The target is a CopG family ribbon-helix-helix protein from Hamadaea.

Target sequence: MTEPGSEKSRTTKPNEPGAKPGDGKVVRLSLSLDTQLDTRLREAAAESGVTISAWVSQAIEERLDRIKADLEEDAMIQQRLRELDEFFGPVPDDIAREVDEEMIRLGLMDPKDRR

Starting binder sequence: RRRKYLRLLRKAKKGLEKAIKALEESSDDEDDEEVRRLKEKAERLIKPADEVIDDLDDDDDDDDAEERLIMRLIRQLYKRVHLFMHIIKKIISR

Here is the predicted structure of the unmutated complex.
Amino acid sequence: MTEPGSEKSRTTKPNEPGAKPGDGKVVRLSLSLDTQLDTRLREAAAESGVTISAWVSQAIEERLDRIKADLEEDAMIQQRLRELDEFFGPVPDDIAREVDEEMIRLGLMDPKDRR
Amino acid sequence: RRRKYLRLLRKAKKGLEKAIKALEESSDDEDDEEVRRLKEKAERLIKPADEVIDDLDDDDDDDDAEERLIMRLIRQLYKRVHLFMHIIKKIISR
Repeated sequence: MTEPGSEKSRTTKPNEPGAKPGDGKVVRLSLSLDTQLDTRLREAAAESGVTISAWVSQAIEERLDRIKADLEEDAMIQQRLRELDEFFGPVPDDIAREVDEEMIRLGLMDPKDRR
Repeated sequence: RRRKYLRLLRKAKKGLEKAIKALEESSDDEDDEEVRRLKEKAERLIKPADEVIDDLDDDDDDDDAEERLIMRLIRQLYKRVHLFMHIIKKIISR
């Protein structure tokens, strides 16, 4: 199953023997791996019933997707924090310190994280 | 650790709910616009608190930077709940 993800050619490296219908171009990538890691990779790909290239491609995609998802979640949490300040107002310093000290006393917060 | 933070937030939220109800019962608030606005603002804090509690009431092992940001959100939310509860209690005790 193939589908064009993007028609943009701006990210393609020069050494790509394009071969897949419906896909954008593919490129070759050379990696230097520790021998133990190479063995683990070959075993993992065999257990999954896929080529080494397919396994690596999926692993890279999953890593990149996770990084993107993490950034999006971080942005959403920071937006919620901004909305608290905007809608409900900032917390006066005396109240914030009282809460921080209570949380430190309860062992829920490290004293160095106080503010 | 997340679970302990959420438990603290849940307790504070319930305290705020009780404070709001007490304000309604003791209130001459139809003559005081500031008290009415305070009550409405405090009531609007309940839903975000419930959402955080429900969405994040999870015992997964989270040890990355994302977990630290989540706990910061919970702390900041708790601080607002505590602030409004404090303000309401002062008004009731006047």

Every structure and outcome here is a computed prediction about the interface, and none is a laboratory measurement.

## Design 1: binder positions 5, 69 and 79

The replacements are Tyr5 to Phe, Leu69 to Phe and Lys79 to Glu. On the target, Tyr5 touches Met103 and Leu108, Leu69 touches Asp74 and Ile77, and Lys79 lies along Val91, Ala96 and Val99 while pairing with Asp100.

In the prediction, the set appears detrimental to binding, and the starting binder remains the current lead. No reliable pose emerges. Repulsion between Glu79 and Asp100 is one plausible cause.

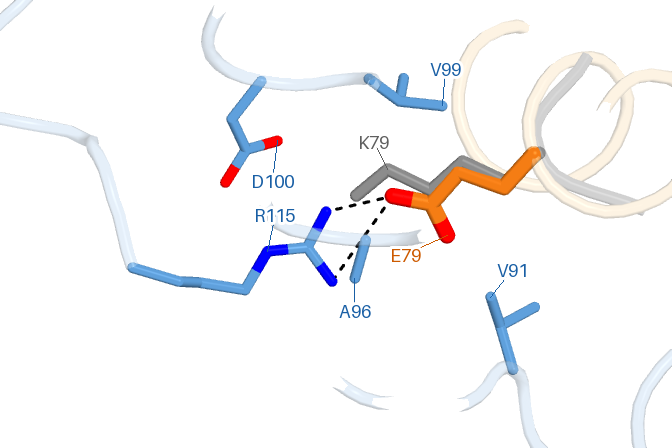
Lys79 to Glu near target Val91, Val99 and Asp100, with the old side chain gray, the new one orange and target residues blue. Only one of the repeated predictions is pictured each time, with dashes for its possible hydrogen bonds; the discussion ignores those that don't recur across predictions.

## Design 2: binder positions 45, 73 and 78

Leu45 to Tyr, Leu73 to Phe and Tyr78 to Met alter three packing residues. Leu45 meets target Phe88, Leu73 meets Ile77, Arg80 and Leu81, and Tyr78 meets Val99 and Met103.

Under these replacements, predicted affinity moves sharply downward. The binder cannot be placed with confidence; the larger rings may crowd sites that fit leucine.

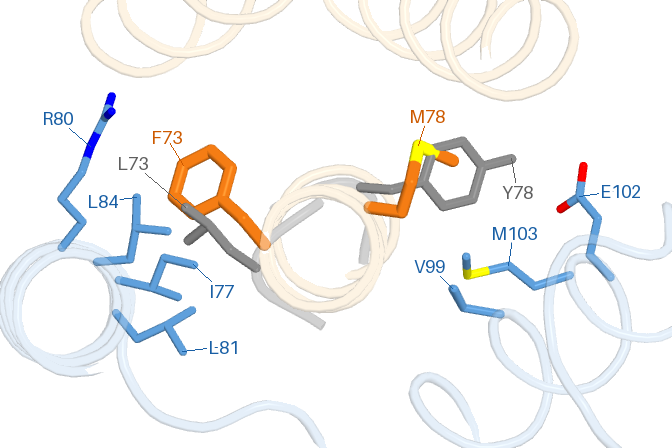
Leu73 to Phe and Tyr78 to Met near target Ile77, Leu81, Val99 and Met103.

## Design 3: binder positions 5, 66 and 83

This design combines Tyr5 to Trp, Glu66 to Trp and Leu83 to Lys. Tyr5 contacts target Met103 and Leu108, Glu66 sits near the like-charged Asp70 and Glu73, and Leu83 rests on Pro92 and Ile95.

The computed binding call is a large loss. With no dependable pose, the cause is uncertain, though lysine brings charge to a nonpolar patch.

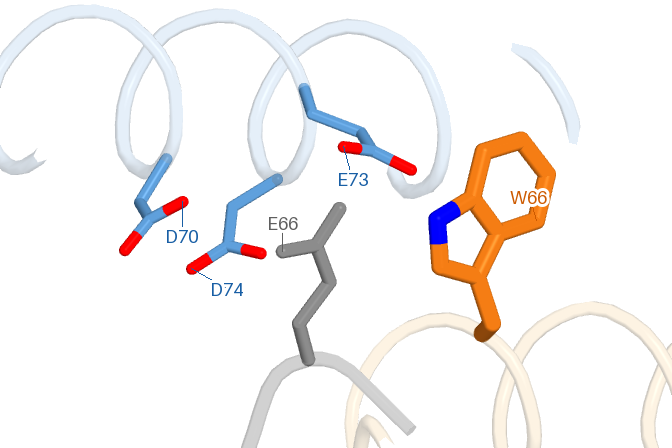
Glu66 to Trp, overlaid on the earlier pose, beside target Asp70, Glu73 and Asp74.

## Design 4: binder positions 5, 73 and 84

Tyr5 to His accompanies Leu73 to Ala and Phe84 to Asp. The original residues cover target Met103 and Leu108, the patch around Ile77, and Phe88, respectively.

After these replacements, the binder is expected to show a large loss in affinity relative to the current lead. Its placement is unresolved. Shrinking one hydrophobic side chain and charging another probably strips away useful packing.

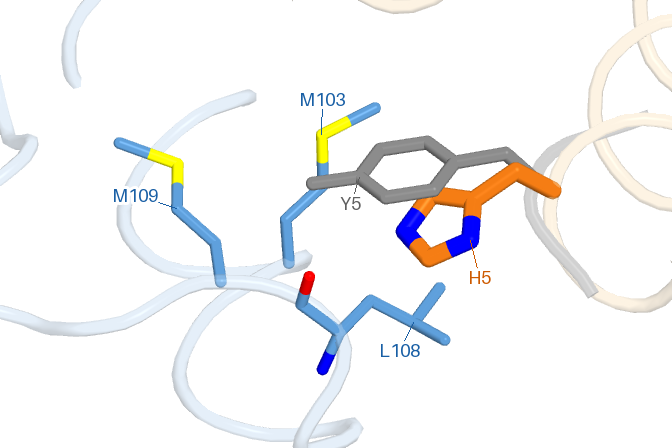
Tyr5 to His, overlaid on the earlier pose, beside target Met103, Leu108 and Met109.

## Design 5: binder positions 5, 55 and 82

The replacements are Tyr5 to Leu, Asp55 to Glu and His82 to Gln. Besides its packing, Tyr5 hydrogen-bonds to the backbone of target Leu108. Asp55 forms a salt bridge with target Arg80, and His82 touches Val99.

Put simply, the trio is predicted to make the binder stick more tightly, and it becomes the current lead. Leu5 keeps the packing without the hydrogen bond, Glu55 and Gln82 keep their partners, and binder Lys4 gains a hydrogen bond to the backbone of target Leu106. These similar contacts do not reveal which replacement helps.

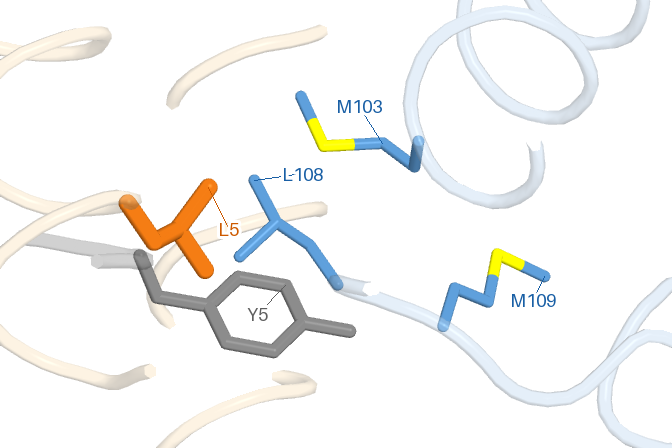
Tyr5 to Leu beside target Met103, Leu108 and Met109.

## Design 6: binder positions 4, 5 and 77

Lys4 to Leu, Leu5 to Ile and Leu77 to Tyr come together. Lys4 and Leu5 cover target Met103, Leu106 and Leu108 between them, and Leu77 rests on Leu84.

The combination appears detrimental to predicted binding. Leu4 still packs but cannot hydrogen-bond through its side chain, while Ile5 and Tyr77 only graze the target. Shape seems to matter as well as hydrophobicity.

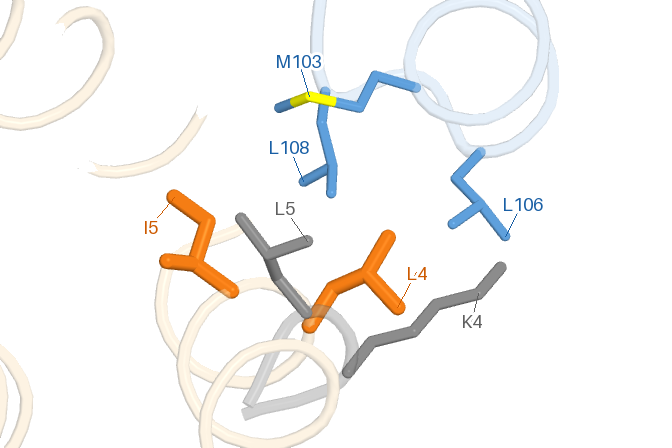
Lys4 to Leu and Leu5 to Ile near target Met103, Leu106 and Leu108.

## Design 7: binder position 66

The sole replacement is Glu66 to Lys, in the third helix. Glu66 lies against target Glu73, placing two negative charges together.

Under this replacement, modelled affinity moves upward, and Lys66 is carried into the current lead. It forms salt bridges with target Asp70, Glu73 and Asp74 and a hydrogen bond to the Asp70 backbone. The gain belongs to this replacement alone, most likely because repulsion becomes attraction.

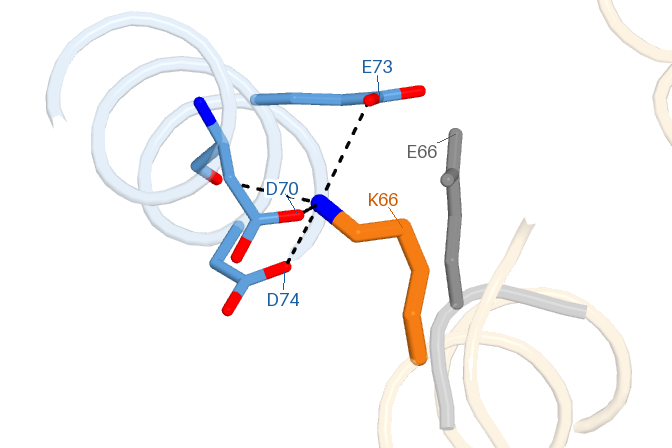
Glu66 to Lys beside target Asp70, Glu73 and Asp74.

## Design 8: binder positions 5, 73 and 77

This design makes Leu5 to Tyr, Leu73 to Lys and Leu77 to Arg. Leu5 contacts target Met103 and Leu108, while the other two leucines cover Ile77, Arg80, Leu81 and Leu84.

The predicted binding call is a heavy loss, with no trustworthy pose. Positive charge that suits an acidic cluster probably does not suit this largely hydrophobic face, which also carries an arginine.

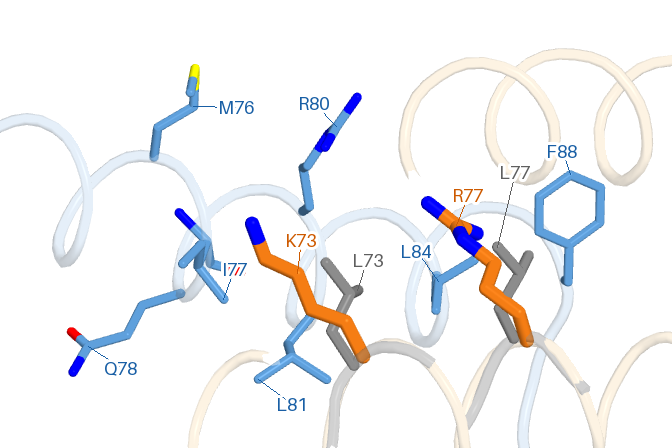
Leu73 to Lys and Leu77 to Arg, overlaid on the earlier pose, near target Ile77, Arg80, Leu81 and Leu84.

## Design 9: binder positions 4, 48 and 78

The replacements are Lys4 to Arg, Pro48 to Met and Tyr78 to Arg. Lys4 touches target Leu106 and Leu108, and Pro48 has no consistent partner. Tyr78 lies on Val99 and Met103 and hydrogen-bonds to Glu102.

After these replacements, the binder is expected to gain affinity, and all three enter the current lead. Arg4 keeps the bond to the Leu106 backbone, Met48 reaches target Glu83, Leu84 and Phe88, and Arg78 forms a salt bridge with Glu102. New packing and charge pairing may both contribute, as may removing proline from the second helix.

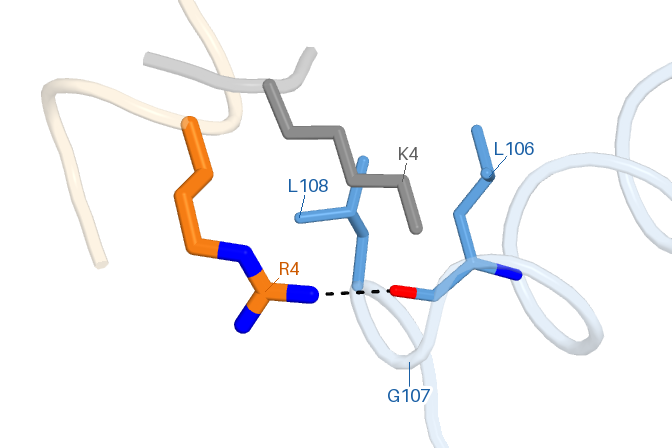
Lys4 to Arg beside target Leu106, Gly107 and Leu108.

## Design 10: binder positions 8, 76 and 79

Leu8 to Ala and Gln76 to Ala join Lys79 to Gln. Leu8 touches target Met103 and Leu108, Gln76 touches Leu81, and Lys79 pairs with Asp100.

Put simply, the binder is predicted to stick about as before, and the current lead stays. The alanines make little contact, while Gln79 hydrogen-bonds to Asp100 and still lies along Val91, Ala96 and Val99. A long, neutral hydrogen-bond donor seems sufficient there.

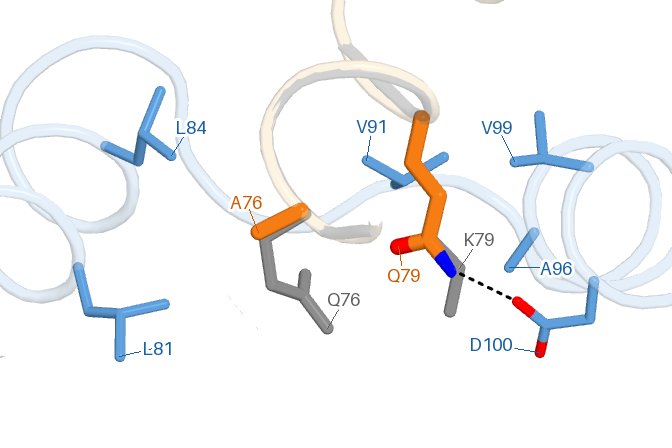
Lys79 to Gln and Gln76 to Ala near target Leu81, Val91, Val99 and Asp100.

## Design 11: binder positions 52, 75 and 78

Here the replacements are Val52 to Ala, Arg75 to Ser and Arg78 to Met. Val52 touches target Arg80. Arg75 pairs with Asp100, contacts Met103 and Met109 and bonds to the Asp113 backbone, while Arg78 pairs with Glu102.

The set appears detrimental to modelled binding. Ala52 loses steady contact, Ser75 keeps only Met103, and Met78 just brushes Val99. Losing both salt bridges is a likely cost.

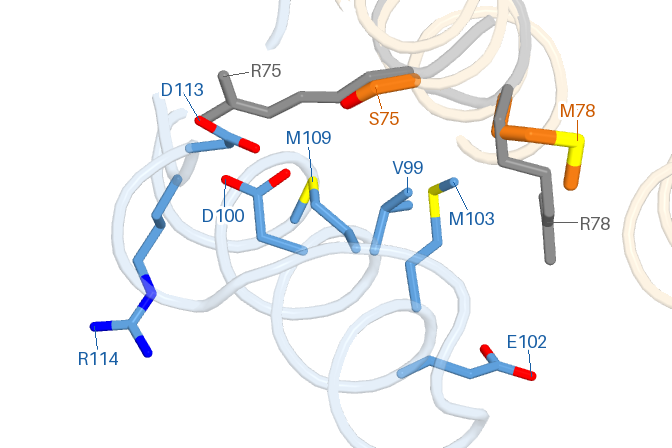
Arg75 to Ser and Arg78 to Met near target Asp100, Glu102, Met103 and Asp113.

## Design 12: binder positions 44, 71 and 79

Arg44 to Gly, Met71 to Ala and Lys79 to Gln are combined. Arg44 lies on target Phe87 and Phe88, Met71 on Met109 and Asp113, and Lys79 pairs with Asp100.

Under these replacements, predicted affinity hardly moves, so they are not kept. Gly44 and Ala71 make only faint contact, suggesting that the original packing is dispensable. Gln79 again hydrogen-bonds to Asp100.

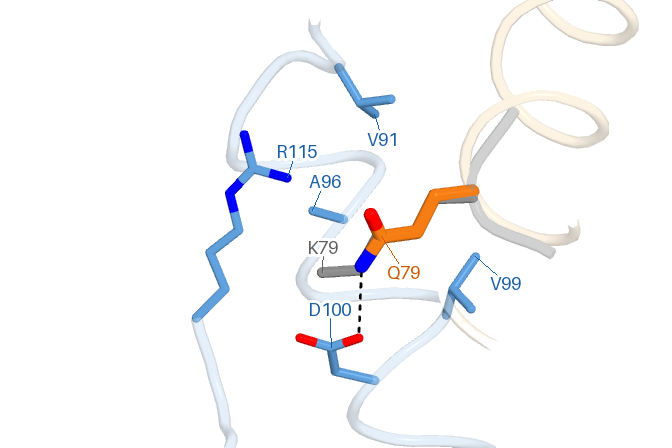
Lys79 to Gln beside target Val91, Ala96, Val99 and Asp100.

## Design 13: binder position 41

Lys41 to Gly changes a second-helix residue that only skims target Phe87 and Phe88.

The computed binding call is a loss. Gly41 also makes little contact, so its direct interactions do not explain the result. Neighboring contacts rearrange, with binder Arg44 leaving Phe88, and glycine may be loosening the helix, although it was tolerated at position 44.

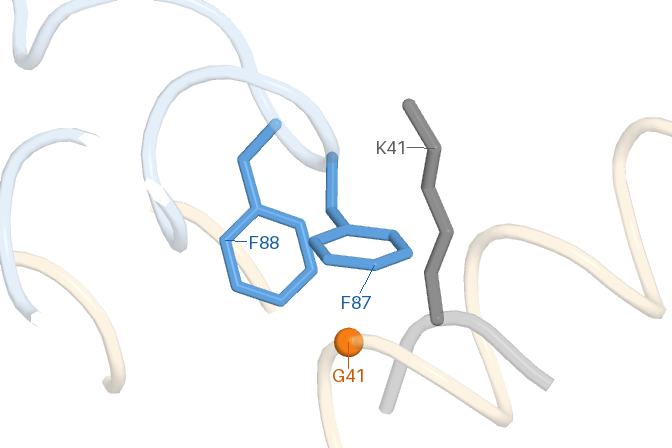
Lys41 to Gly beside target Phe87 and Phe88.

## Design 14: binder positions 5, 75 and 83

The replacements are Leu5 to Gly, Arg75 to Trp and Leu83 to Phe. Leu5 touches target Leu108, Arg75 links Asp100 to the Asp113 backbone, and Leu83 rests on Pro92 and Ile95.

After these replacements, the binder is expected to lose affinity relative to the current lead. Phe83 keeps its partners, but Gly5 scarcely reaches Leu108. Trp75 hydrogen-bonds to Asp100 without a salt bridge and misses Asp113, which may account for part of the decline.

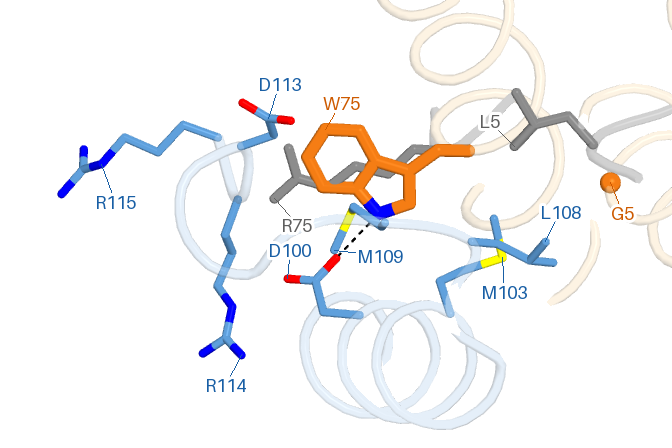
Arg75 to Trp and Leu5 to Gly near target Asp100, Leu108, Met109 and Asp113.

## Design 15: binder positions 8, 66 and 72

Leu8 to Ala comes with Lys66 to Asp and Arg72 to Lys. Leu8 contacts target Met103 and Leu108, Lys66 pairs with Asp70, Glu73 and Asp74, and Arg72 touches Leu81.

Put simply, the binder is predicted to stick less tightly. Lys72 retains Leu81, and Ala8, tolerated in Design 10, again makes little contact. Suspicion falls on Asp66, which gives up the salt bridges to the acidic cluster.

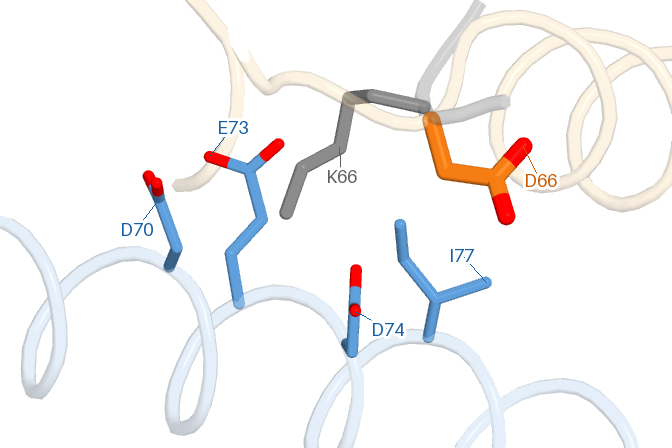
Lys66 to Asp near target Asp70, Glu73 and Asp74.

## Design 16: binder position 83

Leu83 to His alters the third-helix residue resting on target Pro92 and Ile95.

The replacement appears detrimental to predicted binding. His83 touches the same partners, although some distant packing changes. A polar ring probably suits this nonpolar patch less well than leucine does.

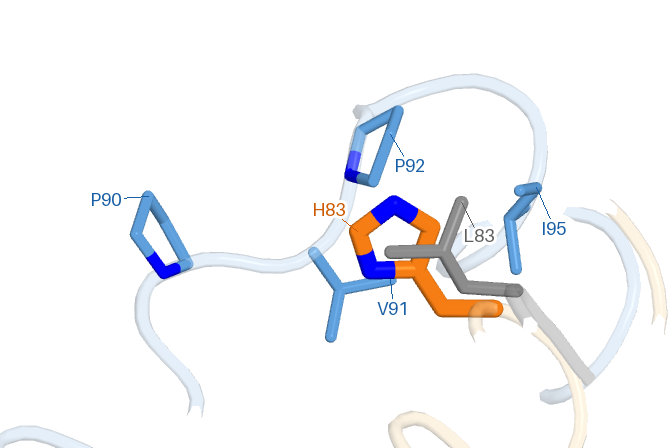
Leu83 to His beside target Pro92 and Ile95.

## Design 17: binder positions 44, 72 and 78

This design makes Arg44 to Gly, Arg72 to Glu and Arg78 to Met. Arg44 touches target Phe87 and Phe88, Arg72 touches Leu81, and Arg78 lies on Val99 while pairing with Glu102.

Under these replacements, modelled affinity moves steeply downward. All three positions lose most or all of their contact. Since Gly44 was tolerated earlier, the broken Glu102 salt bridge and the added negative charge facing an acidic target are likelier causes.

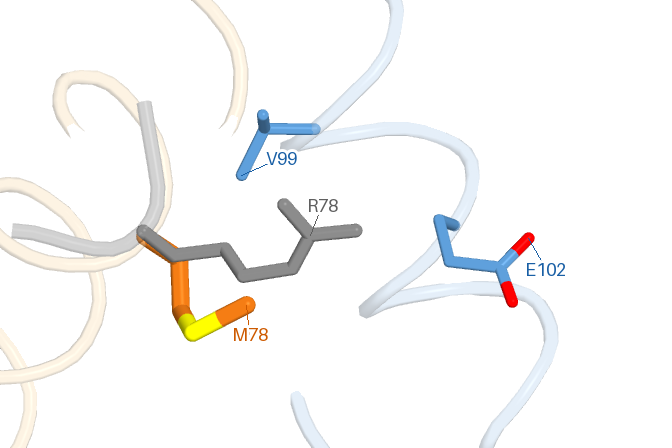
Arg78 to Met beside target Val99 and Glu102.

## Design 18: binder positions 79, 80 and 82

The replacements are Lys79 to Arg, Arg80 to Tyr and Gln82 to Glu. Lys79 pairs with target Asp100. Binder Arg80 pairs with Asp85, bonds to the Gly89 backbone and touches Phe88 and Val91, while Gln82 hydrogen-bonds to Glu98.

The predicted binding call is a large loss, and the pose shifts. Arg79 only grazes target Gln78, Tyr80 finds no lasting partner, and Glu82 pairs with Arg115 but sits near the like-charged Asp100. The original polar network probably helps hold the helix in register.

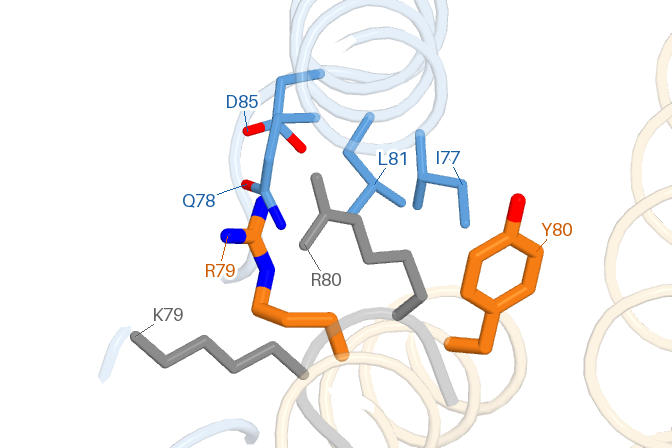
Lys79 to Arg and Arg80 to Tyr, with the old binder overlaid on the new pose, near target Gln78, Leu81 and Asp85.

## What the predictions favor

The best binder is Design 9, which also carries the replacements from Designs 5 and 7. It is predicted to bind far better than the start, with a confidently modelled interface.

Final binder sequence: RRRRLLRLLRKAKKGLEKAIKALEESSDDEDDEEVRRLKEKAERLIKMADEVIDELDDDDDDDDAKERLIMRLIRQLRKRVQLFMHIIKKIISR

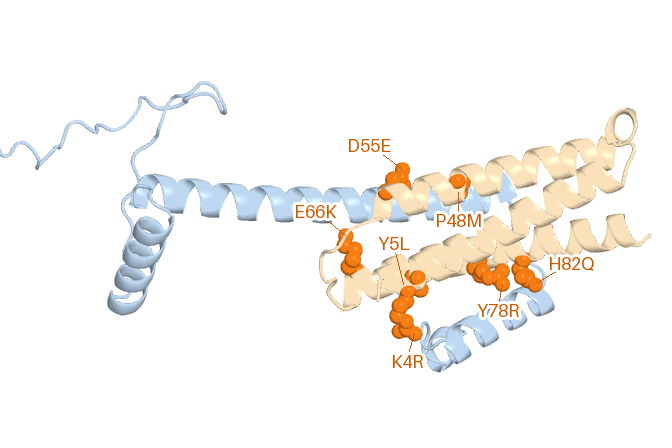
The final complex, with the target pale blue, the binder pale orange and side chains that differ from the start as orange spheres.

The predictions favor a third helix that combines hydrophobic packing with positive charge. Binder Leu73 and Leu77 cover target Ile77, Leu81 and Leu84, and Leu83 covers Pro92 and Ile95. Binder Leu45, Met48 and Phe84 gather around target Phe88, while Leu5 meets Leu108.

Long basic side chains suit the target's acids. The clearest case is binder Lys66 against Asp70, Glu73 and Asp74. With evidence only from combined replacements, Arg75, Arg78 and Arg80 also look worth keeping opposite target Asp100, Glu102 and Asp85. Position 79 accepts lysine or glutamine, and binder Glu55 complements target Arg80.

The predictions disfavor acids at binder positions 66 and 79, polar or charged residues on the hydrophobic patches, and glycine at position 41. Designs that resize Leu73 or Leu77 also fare poorly, though neither position was changed alone.